# A nanobody against a Pedobacter response regulator

The target was a response regulator from Pedobacter, possibly just one domain of it: MEKKILVIDDNADILELVTMILELDGFEVVSSKNGLETESLVAEHKPDAILLDVLLGNVDGRYLCHLVKSNSETSHIPVIMISASHAARSIQEGYCQPDDFVSKPFDIDDLVFRIRKLL

The starting binder was this 120-residue nanobody: QVQLVESGGGLVQAGGSLRLSCAASGSGLTYILMGWYRQAPGKQREVVATSTNRGRTRYADSVKGRFTISRDNDKNTVDLQMNNLKPEDTADYYCRAFAVSVGGPWEFYWGQGTQVTVSS

Structure prediction before any mutation:
Amino acid sequence: MEKKILVIDDNADILELVTMILELDGFEVVSSKNGLETESLVAEHKPDAILLDVLLGNVDGRYLCHLVKSNSETSHIPVIMISASHAARSIQEGYCQPDDFVSKPFDIDDLVFRIRKLL
Amino acid sequence: QVQLVESGGGLVQAGGSLRLSCAASGSGLTYILMGWYRQAPGKQREVVATSTNRGRTRYADSVKGRFTISRDNDKNTVDLQMNNLKPEDTADYYCRAFAVSVGGPWEFYWGQGTQVTVSS
């Protein structure tokens, strides 16, 4: 059974790059540009890991990470936060502890390695 | 500013070979990924092969064992060696690059395409 990755980022080109690479590596990918869909997509698709952008326009990805980790049905799912801002990582210390944090721009091979490490 | 220039397309008999080449113009960019896509008439565009700046290659299942992607990071070129060509490989082939500028944002580029026709 191939692992399922949920990818949430409001940049369409980043979504294309990450989705393509993961699918070529044999993953099933569910993606969305809309951070407000994150909880419903997690419930519907039950992903094995989540890649979650911090800055999603209409919502803070750190808050979404908190919702995933605070729900007993989803708290086991690894979350990798992705952001251009290093400071965003430290602000969430009391609410969400993501399993990994990756700065933009990122090396695509390193990102895939980090995903596999958490599966 | 940056251009992806493809070459090497043409007409070839089934079973034959072609080599496509793509050169990226421009400076101050790191090409995180360069690759080849194709679009056959009436079909969706699909990825064929990719190569990262660290040398990891990936292939669509339909071309594994027949196509080989290679990359020269010093010249920012990516080549696609296509062997044992089949009529179903007939398509427009497009170079794609995902790049990062020094201290700057992601940049994304398409080439204009090169036609490959495989006759039976």
């Amino acid at each position: 059974m191939e692992k399922k990755i949920l990818v949430i980022d409001d940049n369409a080109d980043i979504l294309e790059l990450v989705t393509m690479i993961l699918e070529l590596d044999g993953f099933e990918v569910v993606s969305s540009k809309n951070g407000l869909e994150t909880e419903s997509l997690v419930a519907e698709h039950k992903p094995d890991a989540i890649l979650l952008d911090v800055l999603l326009g209409n919502v803070d990805g750190r808050y979404l990470c908190h919702l995933v980790k605070s729900n007993s049905e989803t708290s086991h799912i690894p979350v990798i936060m992705i952001s251009a801002s290093h400071a965003a990582r430290s602000i969430q210390e009391g609410y969400c502890q993501p399993d990994d944090f990756v700065s933009k721009p990122f090396d695509i091979d390193d990102l895939v390695f980090r995903i596999r490490k958490l599966l | 500013q940056v251009q992806l220039v493809e070459s090497g397309g043409g007409l070839v008999q089934a079973g034959g070979s072609l080599r496509l080449s793509c050169a990226a113009s421009g400076s101050g960019l790191t090409y995180i990924l360069m690759g080849w896509y194709r679009q056959a008439p009436g079909k969706q565009r699909e990825v064929v092969a990719t190569s990262t700046n660290r040398g990891r290659t990936r292939y669509a299942d339909s071309v594994k064992g027949r196509f080989t992607i290679s990359r020269d990071n010093d010249k920012n070129t990516v080549d696609l060696q296509m062997n044992n060509l089949k009529p179903e490989d007939t398509a427009d082939y497009y170079c794609r690059a995902f790049a990062v500028s020094v201290g700057g944002p992601w940049e994304f580029y398409w080439g204009q395409g090169t036609q490959v026709t495989v006759s039976s």

Numbering runs sequentially along each chain, without an antibody scheme. All structures and binding effects here were computed, so experiments might disagree.

The site combined a hydrophobic helical surface (target I14, L17, M20, I21, L24 and I108) with a loop carrying P105 and F106. Around it lay the target's acidic D13, E16, D25, D107 and D109. The nanobody engaged it with all three CDRs and some framework. Each mutant was built on the running best and compared with it.

## R58K+W106M

In CDR2, R58 touched target I21 and L24 and formed salt bridges with D25 and D109. In CDR3, W106 covered target I14, L17, P105 and F106. The predicted effect was unfavorable, so the starting design stayed.

Lysine kept target L24 but traded both bridges for one to E23, while methionine held only target L17 and F106. Either loss could have mattered.

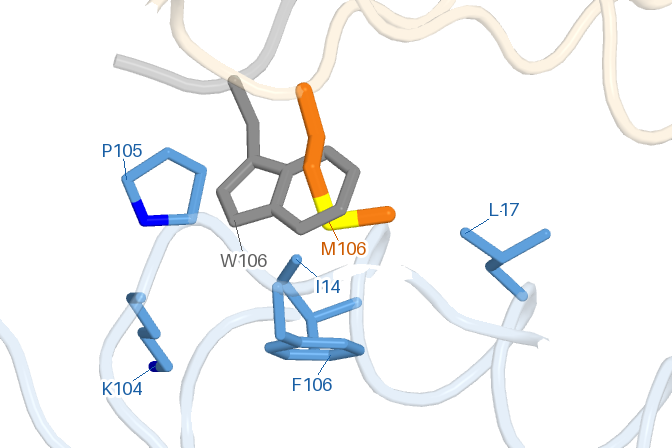
W106M near target I14, L17, P105 and F106, with the old side chain gray, the new one orange and target residues blue. Each close-up shows one of several predicted models, with close polar atoms joined by dashes; the discussion ignores those that don't recur across predictions.

## R56D+R58H

CDR2's R56 bridged to target D25 and touched D109, alongside R58 and its two salt bridges. The modelled interface was far worse than that of the running best.

Aspartate rested against target L24, which histidine only grazed. Replacing two positive charges with an acid and a mostly neutral ring probably suited this acidic edge poorly.

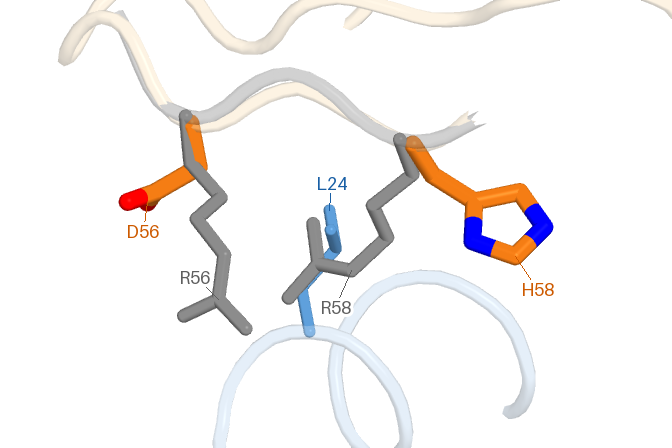
R58H and R56D near target L24, with the old binder laid onto the new pose.

## R54H+V100A

R54 in CDR2 formed a salt bridge with target D107, and V100 in CDR3 touched target P105. Predicted affinity increased, and this mutant became the running best.

Histidine hydrogen-bonded to target D107, and alanine still reached target P105. Smaller side chains apparently sufficed, though the contacts did not explain the gain.

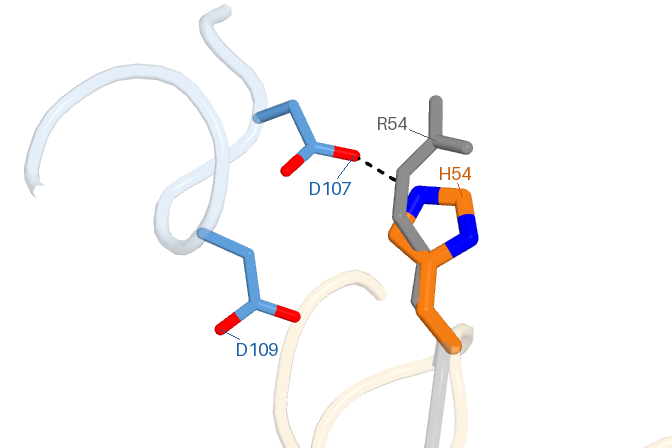
R54H beside target D107 and D109.

## Y59F+F98R

Y59 in CDR2 brushed target L24, while F98 in CDR3 lay against target E16 and L17. My read of the prediction was a large loss in affinity, and the pair was dropped.

F59 made the same faint contact. R98 kept target L17 and hydrogen-bonded to D13's backbone, but the binder's L33 lost target L17 and I21. Losing the phenyl ring may have disturbed the hydrophobic center.

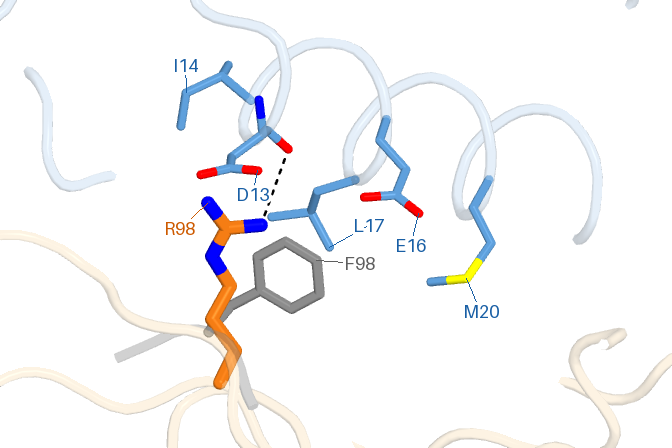
F98R among target D13, I14, E16, L17 and M20.

## L33Q+R96K

L33 in CDR1 touched target L17 and I21, and R96 in CDR3 bridged to target D13 and E16. Set against the running best, this mutant was a weaker predicted binder.

Glutamine met target L17 and M20, and lysine kept only the bridge to target E16. A polar amide on a greasy surface and a missing bridge were both plausible costs.

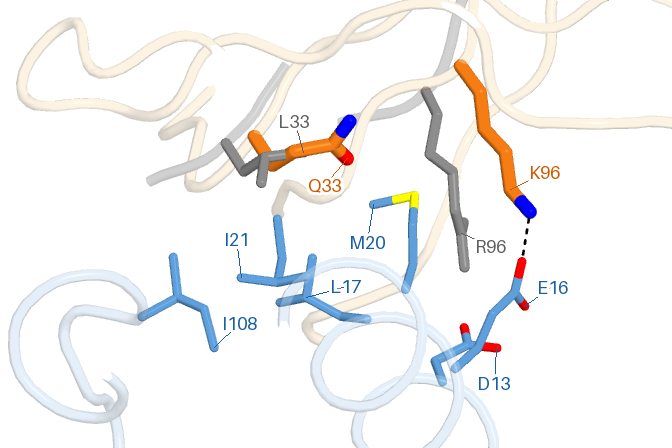
L33Q and R96K near target D13, E16, L17, M20, I21 and I108.

## H54R+F98H

H54 hydrogen-bonded to target D107, and F98 contacted target E16 and L17. In silico, this looked like a major downgrade, and it was discarded.

Arginine restored the bridge to target D107, but H98 touched only target L17. As with F98R, the binder's L33 lost target L17 and its Y37 lost a hydrogen bond to target E16, casting suspicion on the polar replacement at 98.

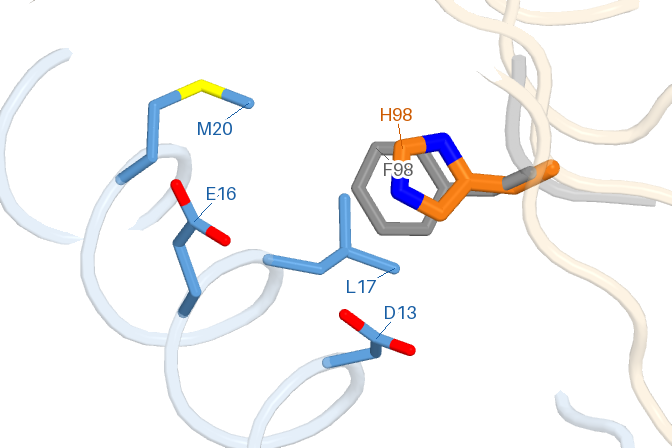
F98H near target D13, E16, L17 and M20.

## I32L+R56I+W106M

CDR1's I32 touched target I108, R56 engaged target D25 and D109, and W106 spanned target I14, L17, P105 and F106. The computed effect was favorable, and all three were carried forward.

L32 skimmed target F106 and I108, I56 rested on target D109, and M106 held target P105 and F106. The binder's L33 shifted from target L17 to I108. Repacking may have outweighed the lost salt bridges, but no single mutation could be credited.

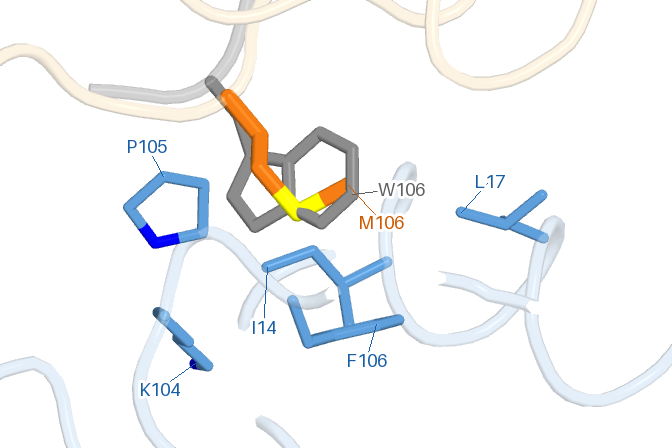
W106M beside target I14, L17, K104, P105 and F106.

## R58K+V102S

R58 now touched target I21, L24 and D25, bridging to the last, while CDR3's V102 had no lasting contact. The predicted interface fell behind that of the running best.

Lysine kept target L24 and the D25 bridge but lost I21, and serine stayed unengaged. Charge alone probably could not replace arginine's reach and broad guanidinium group.

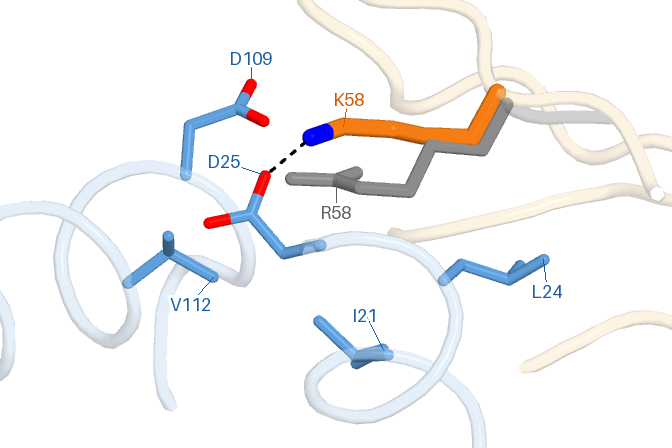
R58K near target I21, L24, D25, D109 and V112.

## Y31F+P105D

Neither Y31 in CDR1 nor the binder's P105 in CDR3 touched the target consistently. Modelled affinity increased, making this the new running best.

Neither replacement made steady contact. The binder's F98 gained target D13 and I14, but its R96 lost the bridge to D13 and its E107 approached that same acid. These mixed changes left the gain unexplained, although altered loop shape was possible.

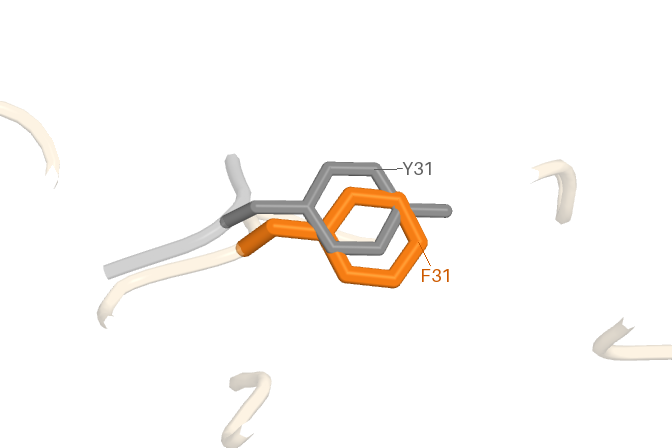
Y31F, with no target residue close enough to draw.

## Y59R+G104H+F108W

Y59 grazed target L24, and CDR3's G104 grazed target P105. CDR3's F108 lay across target D13, E16 and L17, its backbone hydrogen-bonded to D13. I read the prediction as no real difference, so the running best stood.

R59 remained peripheral, and H104 settled against target P105. W108 kept the old contacts, adding target M20 and a hydrogen bond to D13's backbone. A larger ring seemed tolerated, without net benefit.

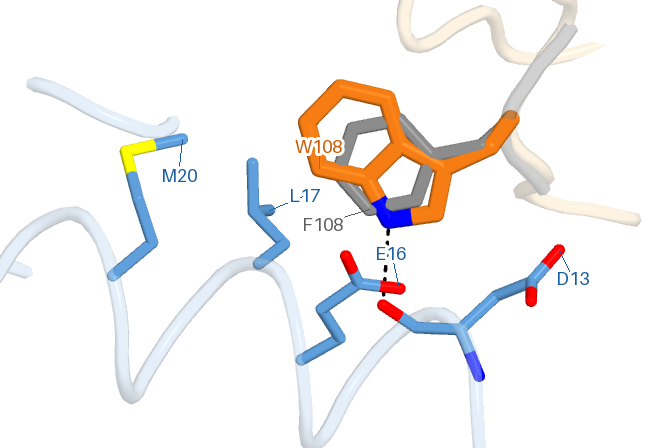
F108W against target D13, E16, L17 and M20.

## R58E+F98W

R58 held target I21, L24 and D25, while F98 covered target D13, I14 and L17. This mutant was a far weaker predicted binder than the running best.

Its placement was too uncertain for contacts to be read. Glutamate may have repelled target D25, and tryptophan may have crowded the center.

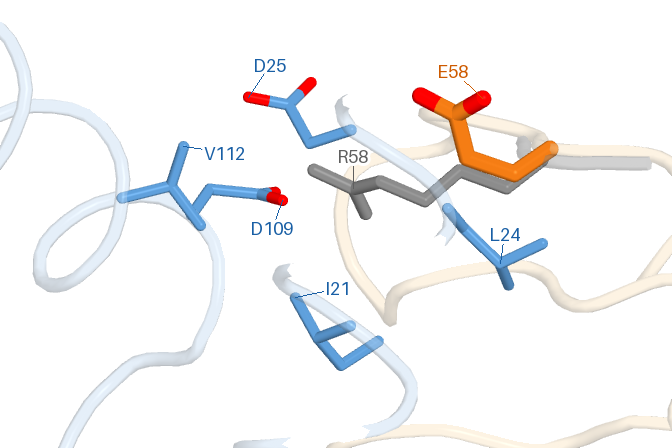
R58E near target I21, L24, D25, D109 and V112.

## L33W+R96W+F108I

L33 touched target M20, I21 and I108, R96 bridged to target E16, and F108 covered target D13, E16 and L17. Computationally, this looked like a severe downgrade, and it was set aside.

W33 moved to target L17, F106 and I108, W96 met target L17 without a salt bridge, and the new isoleucine lost target E16. Two bulky rings converging on one leucine may have distorted the fit.

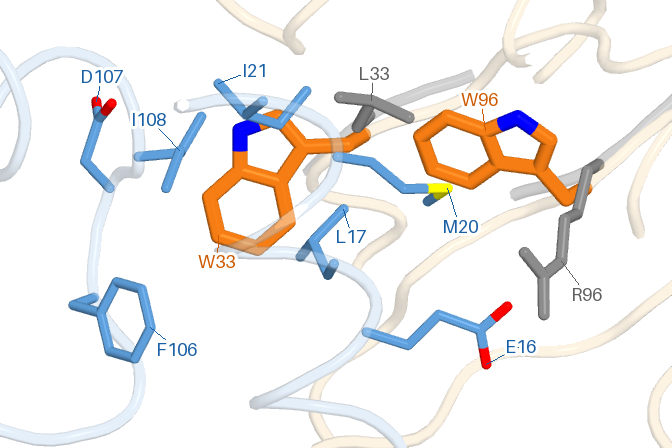
L33W and R96W near target E16, L17, M20, I21, F106 and I108.

## I56F+A100S

I56 rested on target D109, and A100 on target P105. The pair had essentially no predicted effect and was not kept.

Phenylalanine only brushed target D109, while serine preserved the contact with target P105. Both positions seemed to allow some variation.

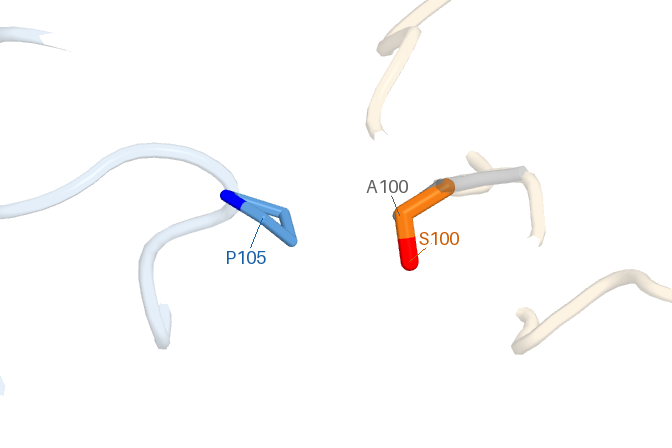
A100S beside target P105.

## T52R+R96E

CDR2's T52 touched target I108 and hydrogen-bonded to D109, while R96 paired with target E16. The computed interface was much poorer than that of the running best.

R52 bridged to target D25 and D109, but the binder's R58 lost target I21, and E96 made no steady contact. Reversing the charge facing target E16 probably hurt, and the long arginine may have crowded its neighbors.

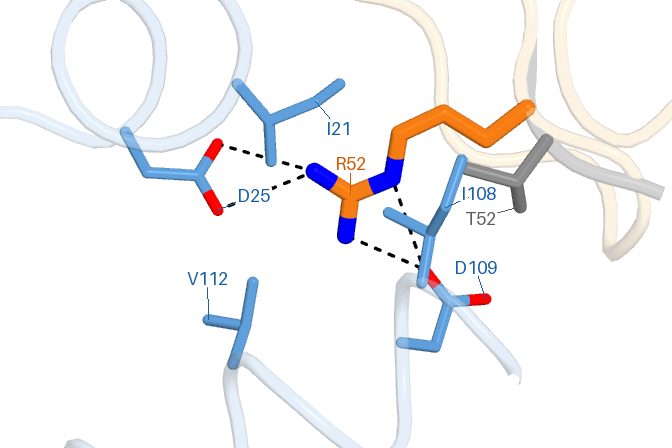
T52R among target I21, D25, I108, D109 and V112.

## M106I+F108Y

M106 now reached target I14, K104, P105 and F106, and F108 lay on target D13, E16 and L17. Predicted affinity decreased sharply, leaving the running best unchanged.

Isoleucine retained only target I14. Tyrosine retained only target D13, without the backbone hydrogen bond. The shorter, branched isoleucine may have been unable to reach the target's loop.

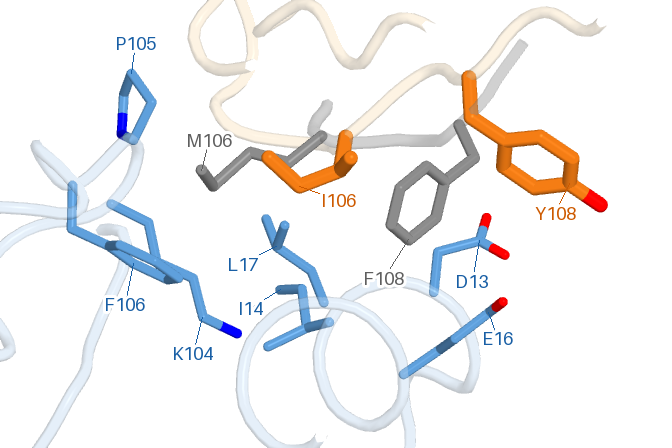
M106I and F108Y near target D13, I14, E16, L17, K104, P105 and F106.

## L32Q+F108T

L32 touched target I108, and F108 spanned target D13, E16 and L17. My reading of the model was a loss in affinity, so neither was kept.

Glutamine hydrogen-bonded to the backbone of target F106 and I108, while threonine touched only target D13. The new polar bonds apparently did not repay the lost hydrophobic cover.

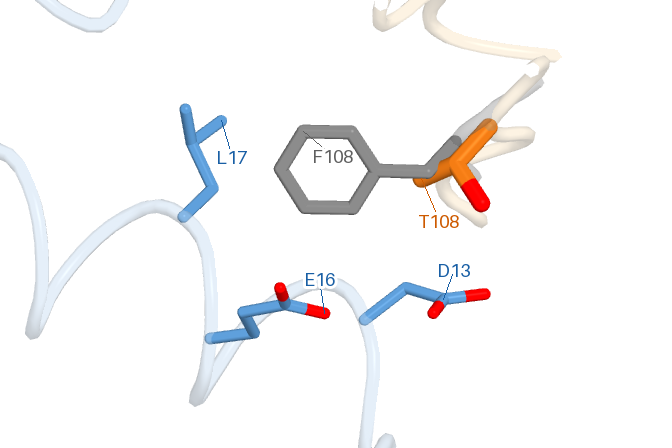
F108T near target D13, E16 and L17.

## H54D+F108A

H54 hydrogen-bonded to target D107 and touched D109, while F108 covered target D13, E16 and L17. This mutant was predicted to bind more weakly than the running best.

Aspartate sat near both target D107 and D109, inviting repulsion. Alanine kept the backbone bond to target D13 but lost E16 and L17. Either could have caused the decline.

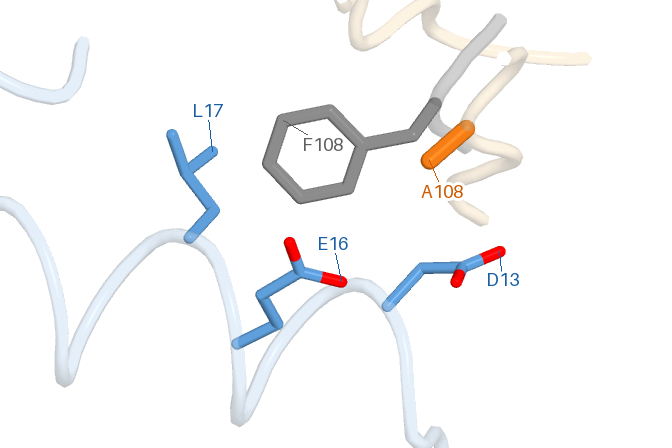
F108A near target D13, E16 and L17.

## A100G+F108Y

A100 touched target P105, and F108 contacted target D13, E16 and L17. In silico, this looked like a downgrade, and it went no further.

Glycine scarcely reached target P105, and its flexibility may have loosened CDR3. Tyrosine kept all of phenylalanine's contacts this time, suggesting that its earlier contact losses depended on the accompanying M106I.

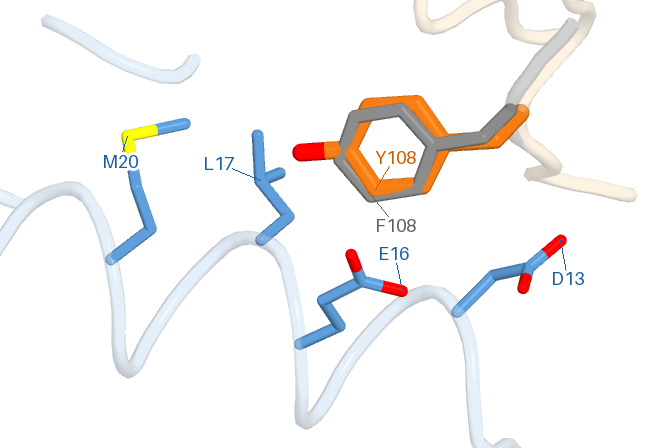
F108Y against target D13, E16, L17 and M20.

## H54R+D105E

H54 engaged target D107 and D109, while the binder's D105 had no stable contact. The predicted effect was about neutral, and the running best remained.

Arginine touched both target acids and bridged to D107, while glutamate stayed unengaged. Position 54 seemed to accept either hydrogen-bond donor, pointing to F98H as the likelier cost in H54R+F98H.

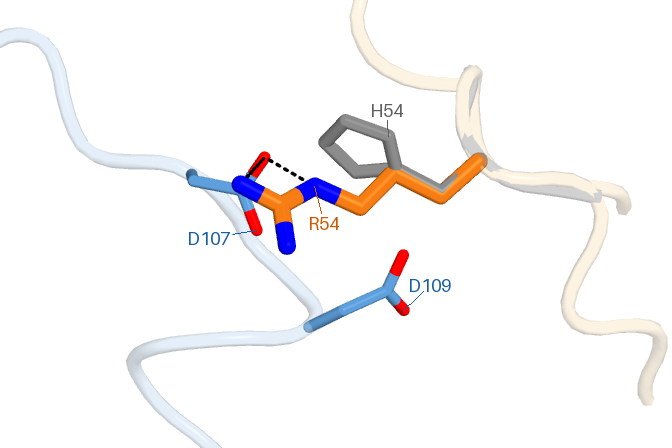
H54R beside target D107 and D109.

## The design carried forward

The best design combined R54H+V100A, I32L+R56I+W106M and Y31F+P105D. It was predicted to bind far better than the start, with a confidently modelled interface.

Its sequence was: QVQLVESGGGLVQAGGSLRLSCAASGSGLTFLLMGWYRQAPGKQREVVATSTNHGITRYADSVKGRFTISRDNDKNTVDLQMNNLKPEDTADYYCRAFAASVGGDMEFYWGQGTQVTVSS

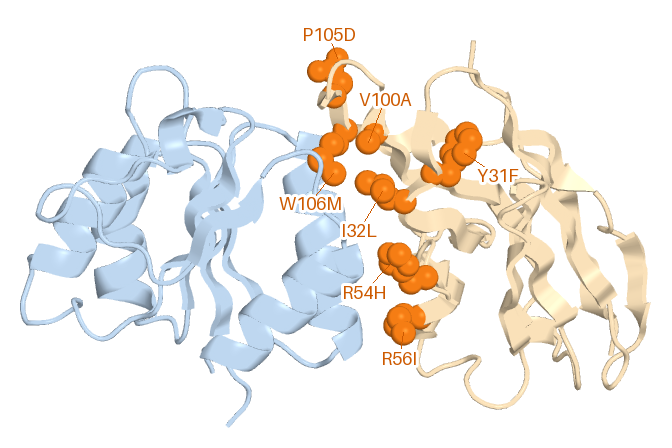
The final complex, with the target pale blue, the binder pale orange and side chains differing from the start as orange spheres.

## What this target wanted

The predictions favored hydrophobic cover at the center, although mutations always came in groups, so individual preferences remained inferences. Binder L33 met target M20, I21 and I108, while framework Y37 and V47 also covered M20. Binder F98 and F108 lay over target L17. Every mutant replacing F98 fared far worse, whereas 108 tolerated tryptophan but did poorly with nonaromatic residues. Binder M106 and a small side chain at 100, alanine or serine, suited the loop around target P105.

At the acidic rim, the predictions favored binder R58 against target D25, R96 against target E16, T52 against target D109, and histidine or arginine at 54 against target D107. Position 56 did not need a charge.

They disfavored acids at binder positions 54, 56, 58 and 96, lysine in place of R58 or R96, polar or oversized replacements at 33 and 98, isoleucine at 106 and glycine at 100.